# Side-chain changes in a helical minibinder against Protein ARV

The surface covered by the starting binder lay mainly along a helix near the C-terminus of Protein ARV, from Brassicaceae. This helix presented leucines and aromatic rings, with an arginine near one end. The binder was a 66-residue pair of helices joined by a short loop. All structures and effects described here came from computation, and none was measured experimentally.

Target sequence: MSSIIFIDLILHKTKAYRHLLFNVFNQESVNIQVGDSKRWSVYDSEFYYQWSKEKQFHVGDSLLFENNNKVNDVFEISGDLEFLYCDPISPVAVHKTGHDLVKLTEPGIHYFISSEPGHCEAGLKLQVVVGPTANVPKLSPLERLTRWLDSFMFNHH

Starting binder sequence: NRMGEVIRQERRMARAMRQLLQVVAQLSEAEARGPESEESRRLNAEFARLQLVYEGAHARKMAALQ

Modelled complex:
Amino acid sequence: MSSIIFIDLILHKTKAYRHLLFNVFNQESVNIQVGDSKRWSVYDSEFYYQWSKEKQFHVGDSLLFENNNKVNDVFEISGDLEFLYCDPISPVAVHKTGHDLVKLTEPGIHYFISSEPGHCEAGLKLQVVVGPTANVPKLSPLERLTRWLDSFMFNHH
Amino acid sequence: NRMGEVIRQERRMARAMRQLLQVVAQLSEAEARGPESEESRRLNAEFARLQLVYEGAHARKMAALQ
């Protein structure tokens, strides 16, 4: 196809481009069950470390903690030292229902521990690296061209 | 003369647009293979350069129309 036909498509098919761009990406937020079938429990000292490495997390996702609330809780803590030493003294948030849905609202590193004595040290601790919202569209080269070109058509009619 | 200058700048704009369309096609393929590759970075730089060429020709056309 000639470049003249492609230029005509860009300039005269704005509705078609708008329709195409609308369908590109609109990914729903997801609920992620912490620990999958193992849930939130003392299991293997490296289990939650490996589990989190195999997952991707984005702003807008939620973590579902399922546990016996008479045995464990969920403390969200703010620092890497508190996480390293399993120090529950100054939590950012505390969740104790046994069915806690925790929304990830900010990018960066988020830390979770059990405050039950010995459990965090036994491996019941979770570090989650949260990326930006997955549904923020990365502009394609064609979208970059059409948006830039539309600015001239708008400014000169 | 003014009309000759307008025609020259319109031709420069058309050439830059043809080159932009070629870069868009190449960049779409390159970014699909690796958005941070050297090829993608080179093509992004070429895309930006051609935008400036187009804008400069447009500005010179508008000046000639005064």

Binder helix 1 rested Met17, Leu20, Val24 and Leu27 on a nonpolar strip that included target Pro141, Leu145 and Leu149, while its Glu31 paired with target Arg144. Helix 2 ran from that arginine past target Trp148 and Phe152 to His156. Each candidate was made from the best design so far and compared with it.

## The middle of helix 2

The first candidate changed binder Glu46 to Met, at a helix 2 position with no persistent target contact. The mutation was predicted to be tolerated, with no real gain, and was not kept. Methionine also stayed clear of the target, so its nonpolar chain apparently had nothing to bury against.

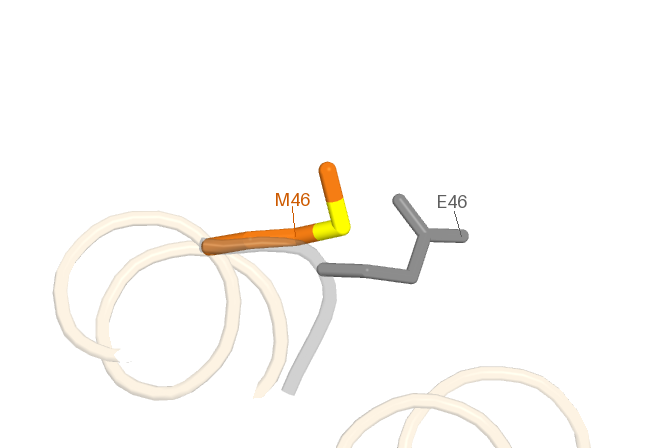
Glu46 to Met, with the old side chain gray and the new one orange; target residues, blue in these close-ups, are too distant to appear here. The close-ups each come from a single predicted structure, whose polar contacts are dashed; the text follows the consensus of the predictions, so the two can differ.

The next candidate combined Ala45 to Met, Phe47 to Met and Glu55 to Ala. Ala45 had made no lasting contact, Phe47 had lain against target Arg144 and Leu145, and Glu55 had hydrogen-bonded to target Trp148 and touched Phe152. This set was computed to be favorable and became the best design so far. The binder shifted, with Met45 reaching target Tyr49, Ser52 and Lys53, Met47 keeping its predecessor's partners, and Ala55 retaining only Phe152. Binder Glu31 and Pro35 engaged target Lys138, and binder Glu36 hydrogen-bonded to target His58, although binder Leu20 left Trp148. The broader footprint probably helped, but no single mutation could be credited.

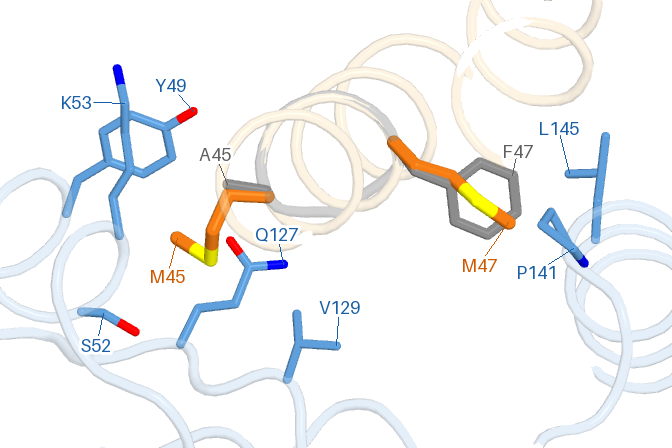
Phe47 to Met and Ala45 to Met near target Tyr49, Ser52, Lys53 and Leu145, with the old binder overlaid on the new pose.

Binder Met45, now lying against target Tyr49, Ser52 and Lys53, was then changed to Trp. This candidate underperformed in silico and was dropped. Tryptophan found no stable partner, and binder Glu31 and Pro35 lost their links to target Lys138. A rigid indole may have been unable to fit where flexible methionine could.

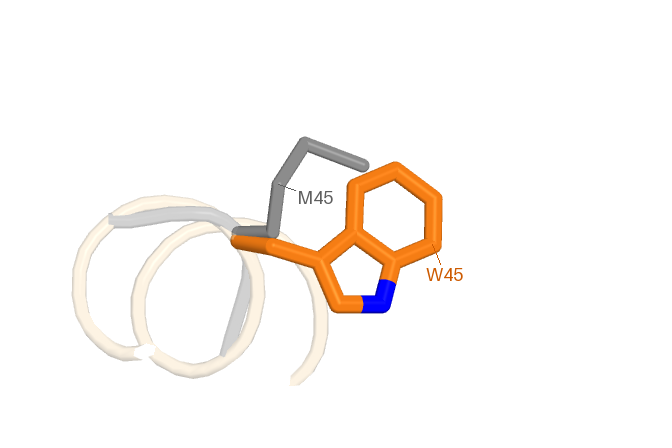
Met45 to Trp, with the old binder overlaid on the new pose and no target residue near enough to draw.

## Helix 1, the loop and the start of helix 2

Ser28 to Thr altered a helix 1 residue that only grazed target Pro141. The effect was computed to be neutral, and serine stayed. Threonine brushed the proline just as lightly, suggesting that an extra methyl group added little at this edge.

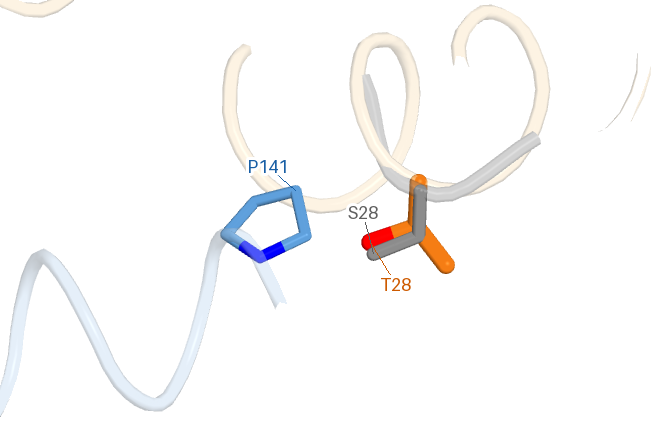
Ser28 to Thr beside target Pro141.

Leu21 to Pro replaced a helix 1 residue in marginal contact with target Leu145. It was predicted to be severely damaging and was discarded. No reliable binding pose emerged. Proline lacks the amide hydrogen needed within a helix, so distortion of helix 1 was a likelier cause than the loss of so light a contact.

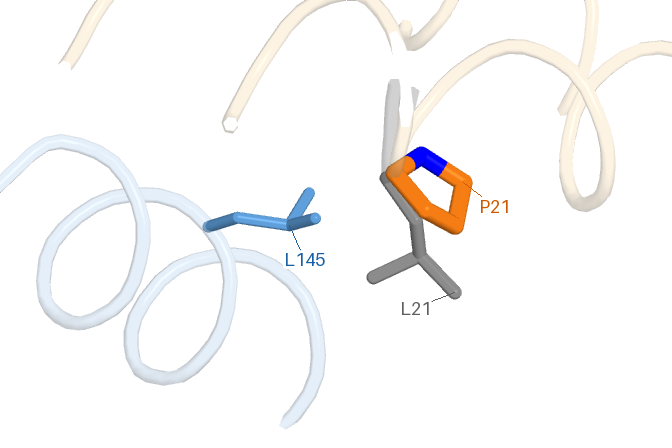
Leu21 to Pro beside target Leu145.

Another candidate carried Pro35 to Glu, Arg41 to Met and Leu52 to Gln. The backbone of loop residue Pro35 had hydrogen-bonded to target Lys138, while in helix 2 Arg41 had leaned on target Gln56 and Leu52 on target Asp80 and Phe83. The combination was computed to be unfavorable and was not retained. None of the new residues held a contact, and the binder moved. Its Glu31 gained target Pro141 but lost Lys138, its Glu36 lost target His58, and its Met45 lost Tyr49. A looser loop or a polar group replacing leucine could have contributed, but the effects were not separable.

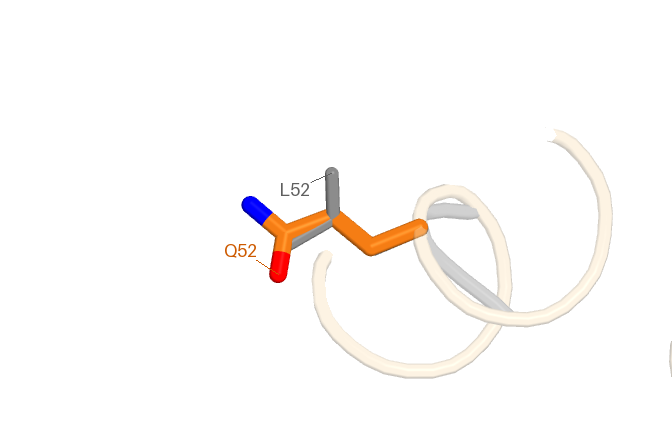
Leu52 to Gln, with the old binder overlaid on the new pose and no target residue within drawing range.

## Along helix 2 and the binder's ends

Binder His58, late in helix 2, had rested on target Phe152 and His156 and was mutated to Trp. The candidate outperformed the best design so far by a wide margin in silico and replaced it. Tryptophan kept those partners and also reached target Leu81, while binder Tyr54 exchanged target Phe152 for Met153. The larger ring probably filled a hydrophobic space between target helices that histidine had only partly occupied.

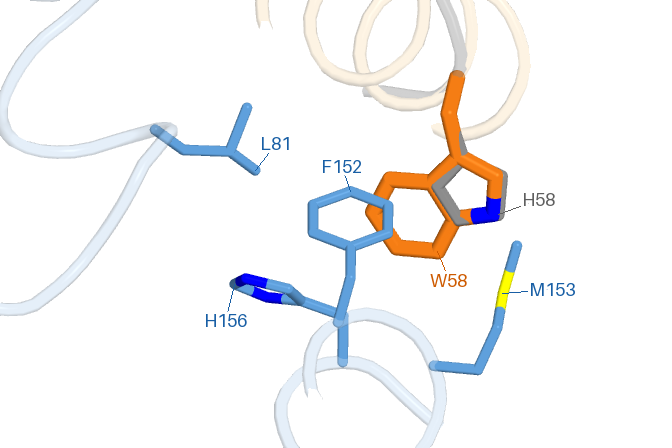
His58 to Trp among target Leu81, Phe152, Met153 and His156.

Asn44 to Gln, Ala48 to Val and Gln51 to Phe were introduced together in helix 2. Asn44 had touched target Val129 and hydrogen-bonded to Arg144, Ala48 had sat against target Ile109, and Gln51 against target Trp148. The result was computed to be strongly unfavorable, and the candidate was set aside. Its placement on the target was uncertain. Every mutation added bulk to the contact face, so crowding was plausible, though the responsible position could not be identified.

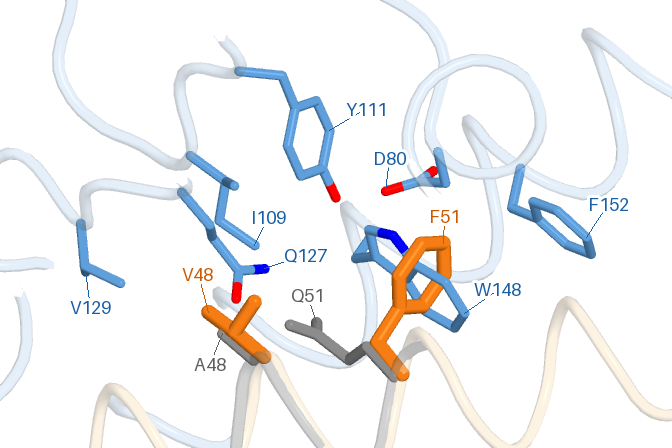
Gln51 to Phe and Ala48 to Val, overlaid on the earlier pose, near target Ile109, Tyr111, Trp148 and Phe152.

Near the binder's C-terminus, Ala63 had no regular partner on the target and was changed to Glu. The substitution was predicted to be tolerated without benefit, and alanine remained. The glutamate likewise made no contact, presumably leaving its charge in solvent.

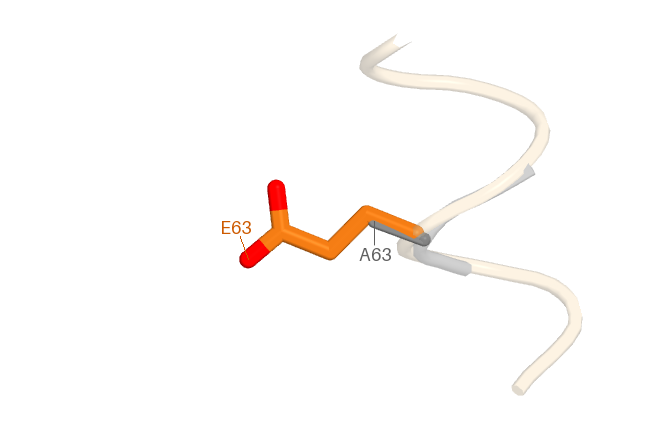
Ala63 to Glu, with no target residue close enough to show.

Asn44 to Glu changed the binder residue that touched target Val129 and hydrogen-bonded to Arg144. This mutation was predicted to be advantageous and was carried forward. Glutamate kept Val129 and formed salt bridges with target Lys138 and Arg144, and binder Glu31 settled against Pro141. Binder Met17 lost target Leu149, and Met47 lost Arg144 and Leu145. Placing a carboxylate between the basic side chains apparently outweighed that lost packing.

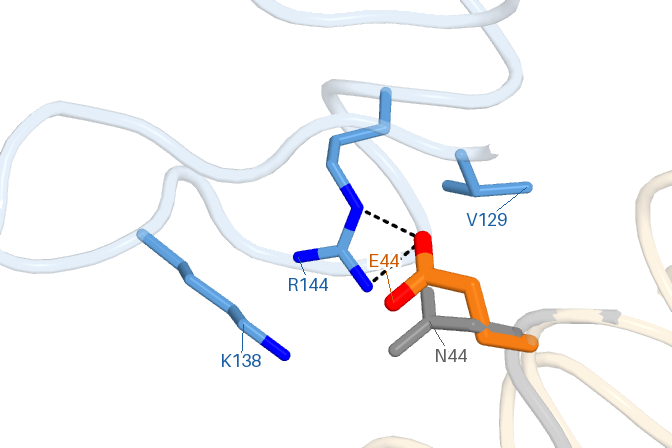
Asn44 to Glu with target Val129, Lys138 and Arg144.

Ala63 to Glu was tested again on this background, where the binder's alanine still lay clear of the target. It neither outperformed nor underperformed in silico and was not adopted. Glu63 remained unpaired, and although binder Met17 regained target Leu149, that distant change had no evident consequence.

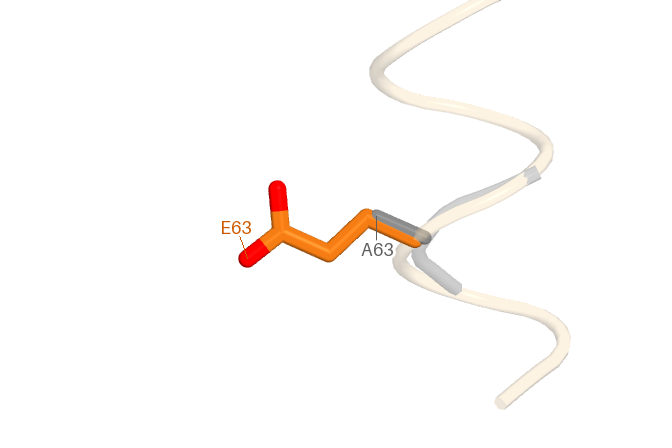
Ala63 to Glu in the Glu44 background, with no target residue near enough to appear.

Asn1 to Ser, Glu38 to Pro and Arg60 to Gln came next. Binder Asn1 and Glu38 had been free of the target, and Arg60 had only skimmed target Tyr85. Together the mutations were predicted to be tolerated, leaving the best design so far unchanged. Gln60 hydrogen-bonded to Tyr85 and binder Met47 recovered target Arg144 and Leu145, while Ser1 and Pro38 touched nothing. Proline was probably accommodated because it fell at the start of helix 2, where its missing amide hydrogen matters little.

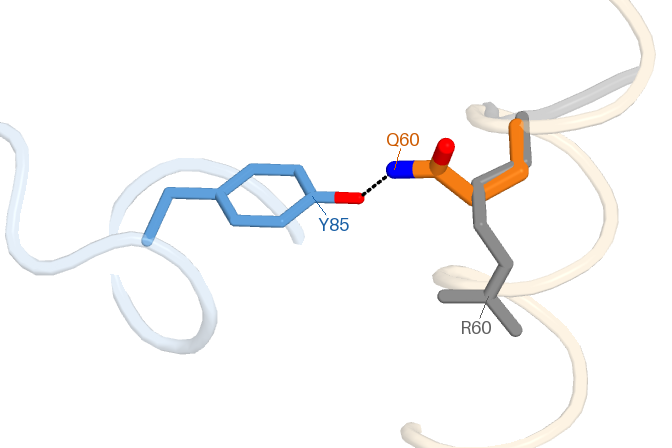
Arg60 to Gln beside target Tyr85.

## The faces and edges of both helices

One candidate joined Ser28 to Asp, Met45 to Ala and Gln51 to Lys. Ser28 had been at the fringe of target Pro141, Met45 had covered target Tyr49, Ser52 and Lys53, and Gln51 had lain on target Leu145 and Trp148. The set was predicted to be highly damaging and was rejected. Asp28 pressed against Pro141 while binder Glu31 lost it, Ala45 retained only Lys53, and Lys51 only Trp148. Binder Met17 regained target Leu149. Reduced packing and new charges beside nonpolar residues were both possible causes.

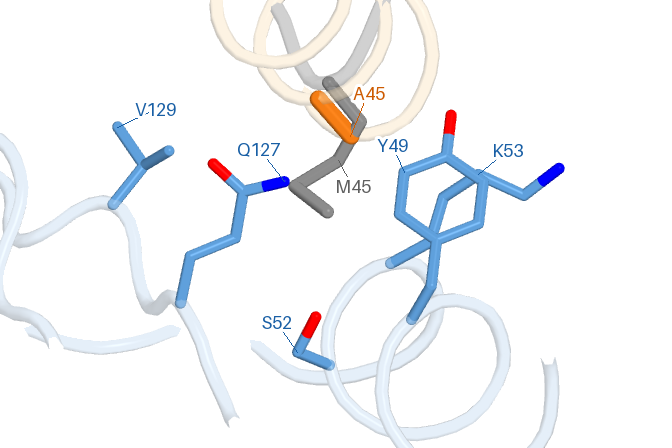
Met45 to Ala near target Tyr49, Ser52 and Lys53.

Leu27 to Glu, Glu31 to Gln and Glu46 to Lys were also combined. Binder Leu27 and Glu31 had both contacted target Pro141, Glu31 had formed salt bridges with target Lys138 and Arg144, and Glu46 had lightly brushed target Tyr49. This candidate underperformed badly in silico and was not kept. It yielded no dependable pose. Charging a nonpolar contact and neutralizing the acid facing the basic patch were likely liabilities, although neither was tested alone.

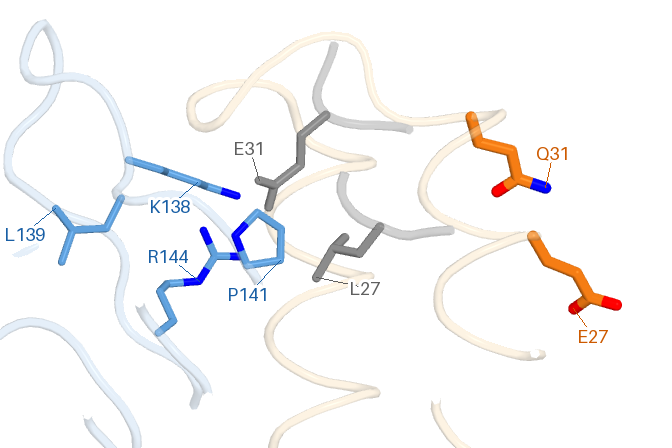
Glu31 to Gln and Leu27 to Glu, overlaid on the earlier pose, near target Lys138, Leu139, Pro141 and Arg144.

Glu29 to Val affected a helix 1 position without a consistent target partner. Its effect was computed to be negligible, so glutamate stayed. Valine made no contact either, as expected of an exposed position, and binder Glu31 slipped off target Pro141 at no apparent cost.

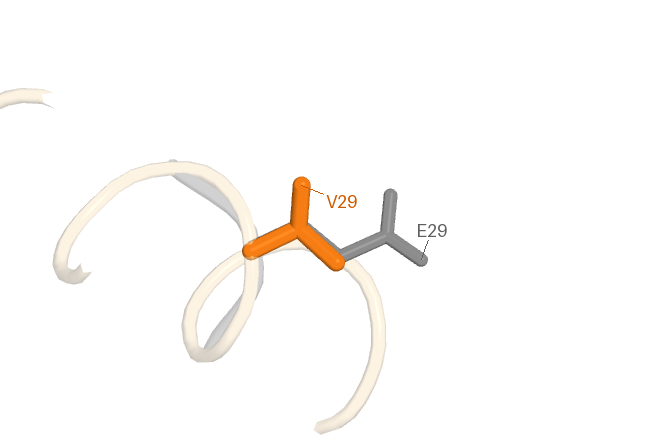
Glu29 to Val, with no target residue within drawing distance.

Ser28 to Thr was revisited, with the binder's serine still just reaching target Pro141. Once more it was predicted to be tolerated without advantage and was left out. The contact stayed marginal, consistent with room for either small hydroxyl side chain.

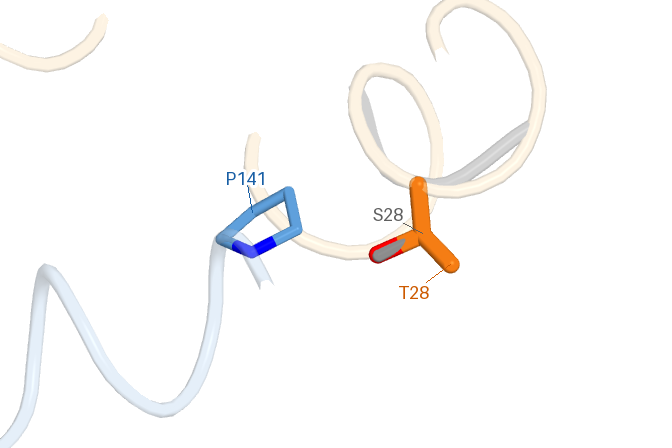
Ser28 to Thr next to target Pro141, in the Glu44 and Trp58 background.

Gly56 to Ala added a methyl group where binder helix 2 passed in light contact with target Leu81, Leu84 and Tyr85. The mutation was computed to be unfavorable, and glycine was retained. Alanine touched the same residues just as faintly, so the contacts did not explain the result. The methyl may have hindered close approach of the helices.

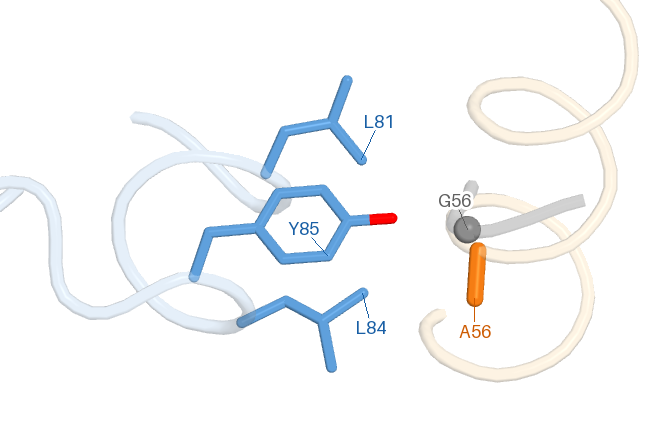
Gly56 to Ala facing target Leu81, Leu84 and Tyr85.

## What the target wants from a binder

The best design overall was the Asn44 to Glu candidate, which also carried Ala45 to Met, Phe47 to Met, Glu55 to Ala and His58 to Trp. It far outperformed the starting binder in silico, and its interface was modelled with confidence.

Final binder sequence: NRMGEVIRQERRMARAMRQLLQVVAQLSEAEARGPESEESRRLEMEMARLQLVYAGAWARKMAALQ

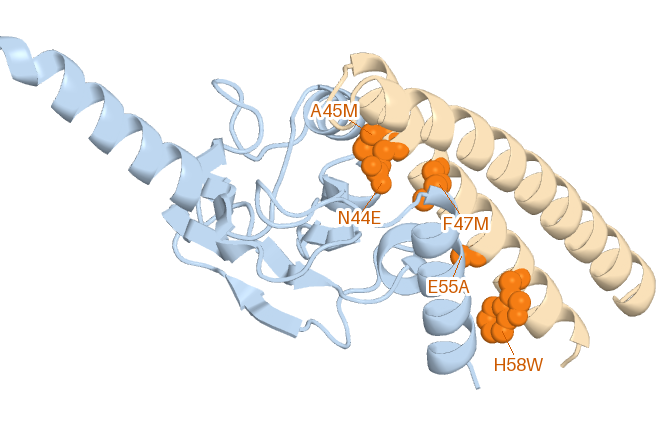
The final complex, with the target pale blue, the binder pale orange and side chains that differ from the start as orange spheres.

The predictions favored complementary chemistry at each end of the target helix. A large aromatic at binder position 58 suited target Leu81, Phe152 and His156, while glutamates at 31 and 44 suited target Lys138 and Arg144. Trp58 and Glu44 had the clearest support, each having been introduced alone.

Between these ends, the preferred model placed nonpolar binder Leu20, Val24 and Leu27 along target Pro141, Leu142 and Leu145, with binder Gln51 and Tyr54 against Trp148 and a small Ala55 against Phe152. A flexible methionine at 45 and a leucine at 52 extended the interface to target Tyr49 and Phe83, respectively, and the loop around Pro35 held target Lys138.

The predictions disfavored proline in the middle of helix 1, tryptophan at 45 and even alanine in place of Gly56. Combined mutations also argued, less specifically, against enlarging 44, 48 and 51 together, putting charge at 27 or 51, or removing the acid at 31. The changes tried at peripheral binder positions 29, 46 and 63 offered no predicted gain.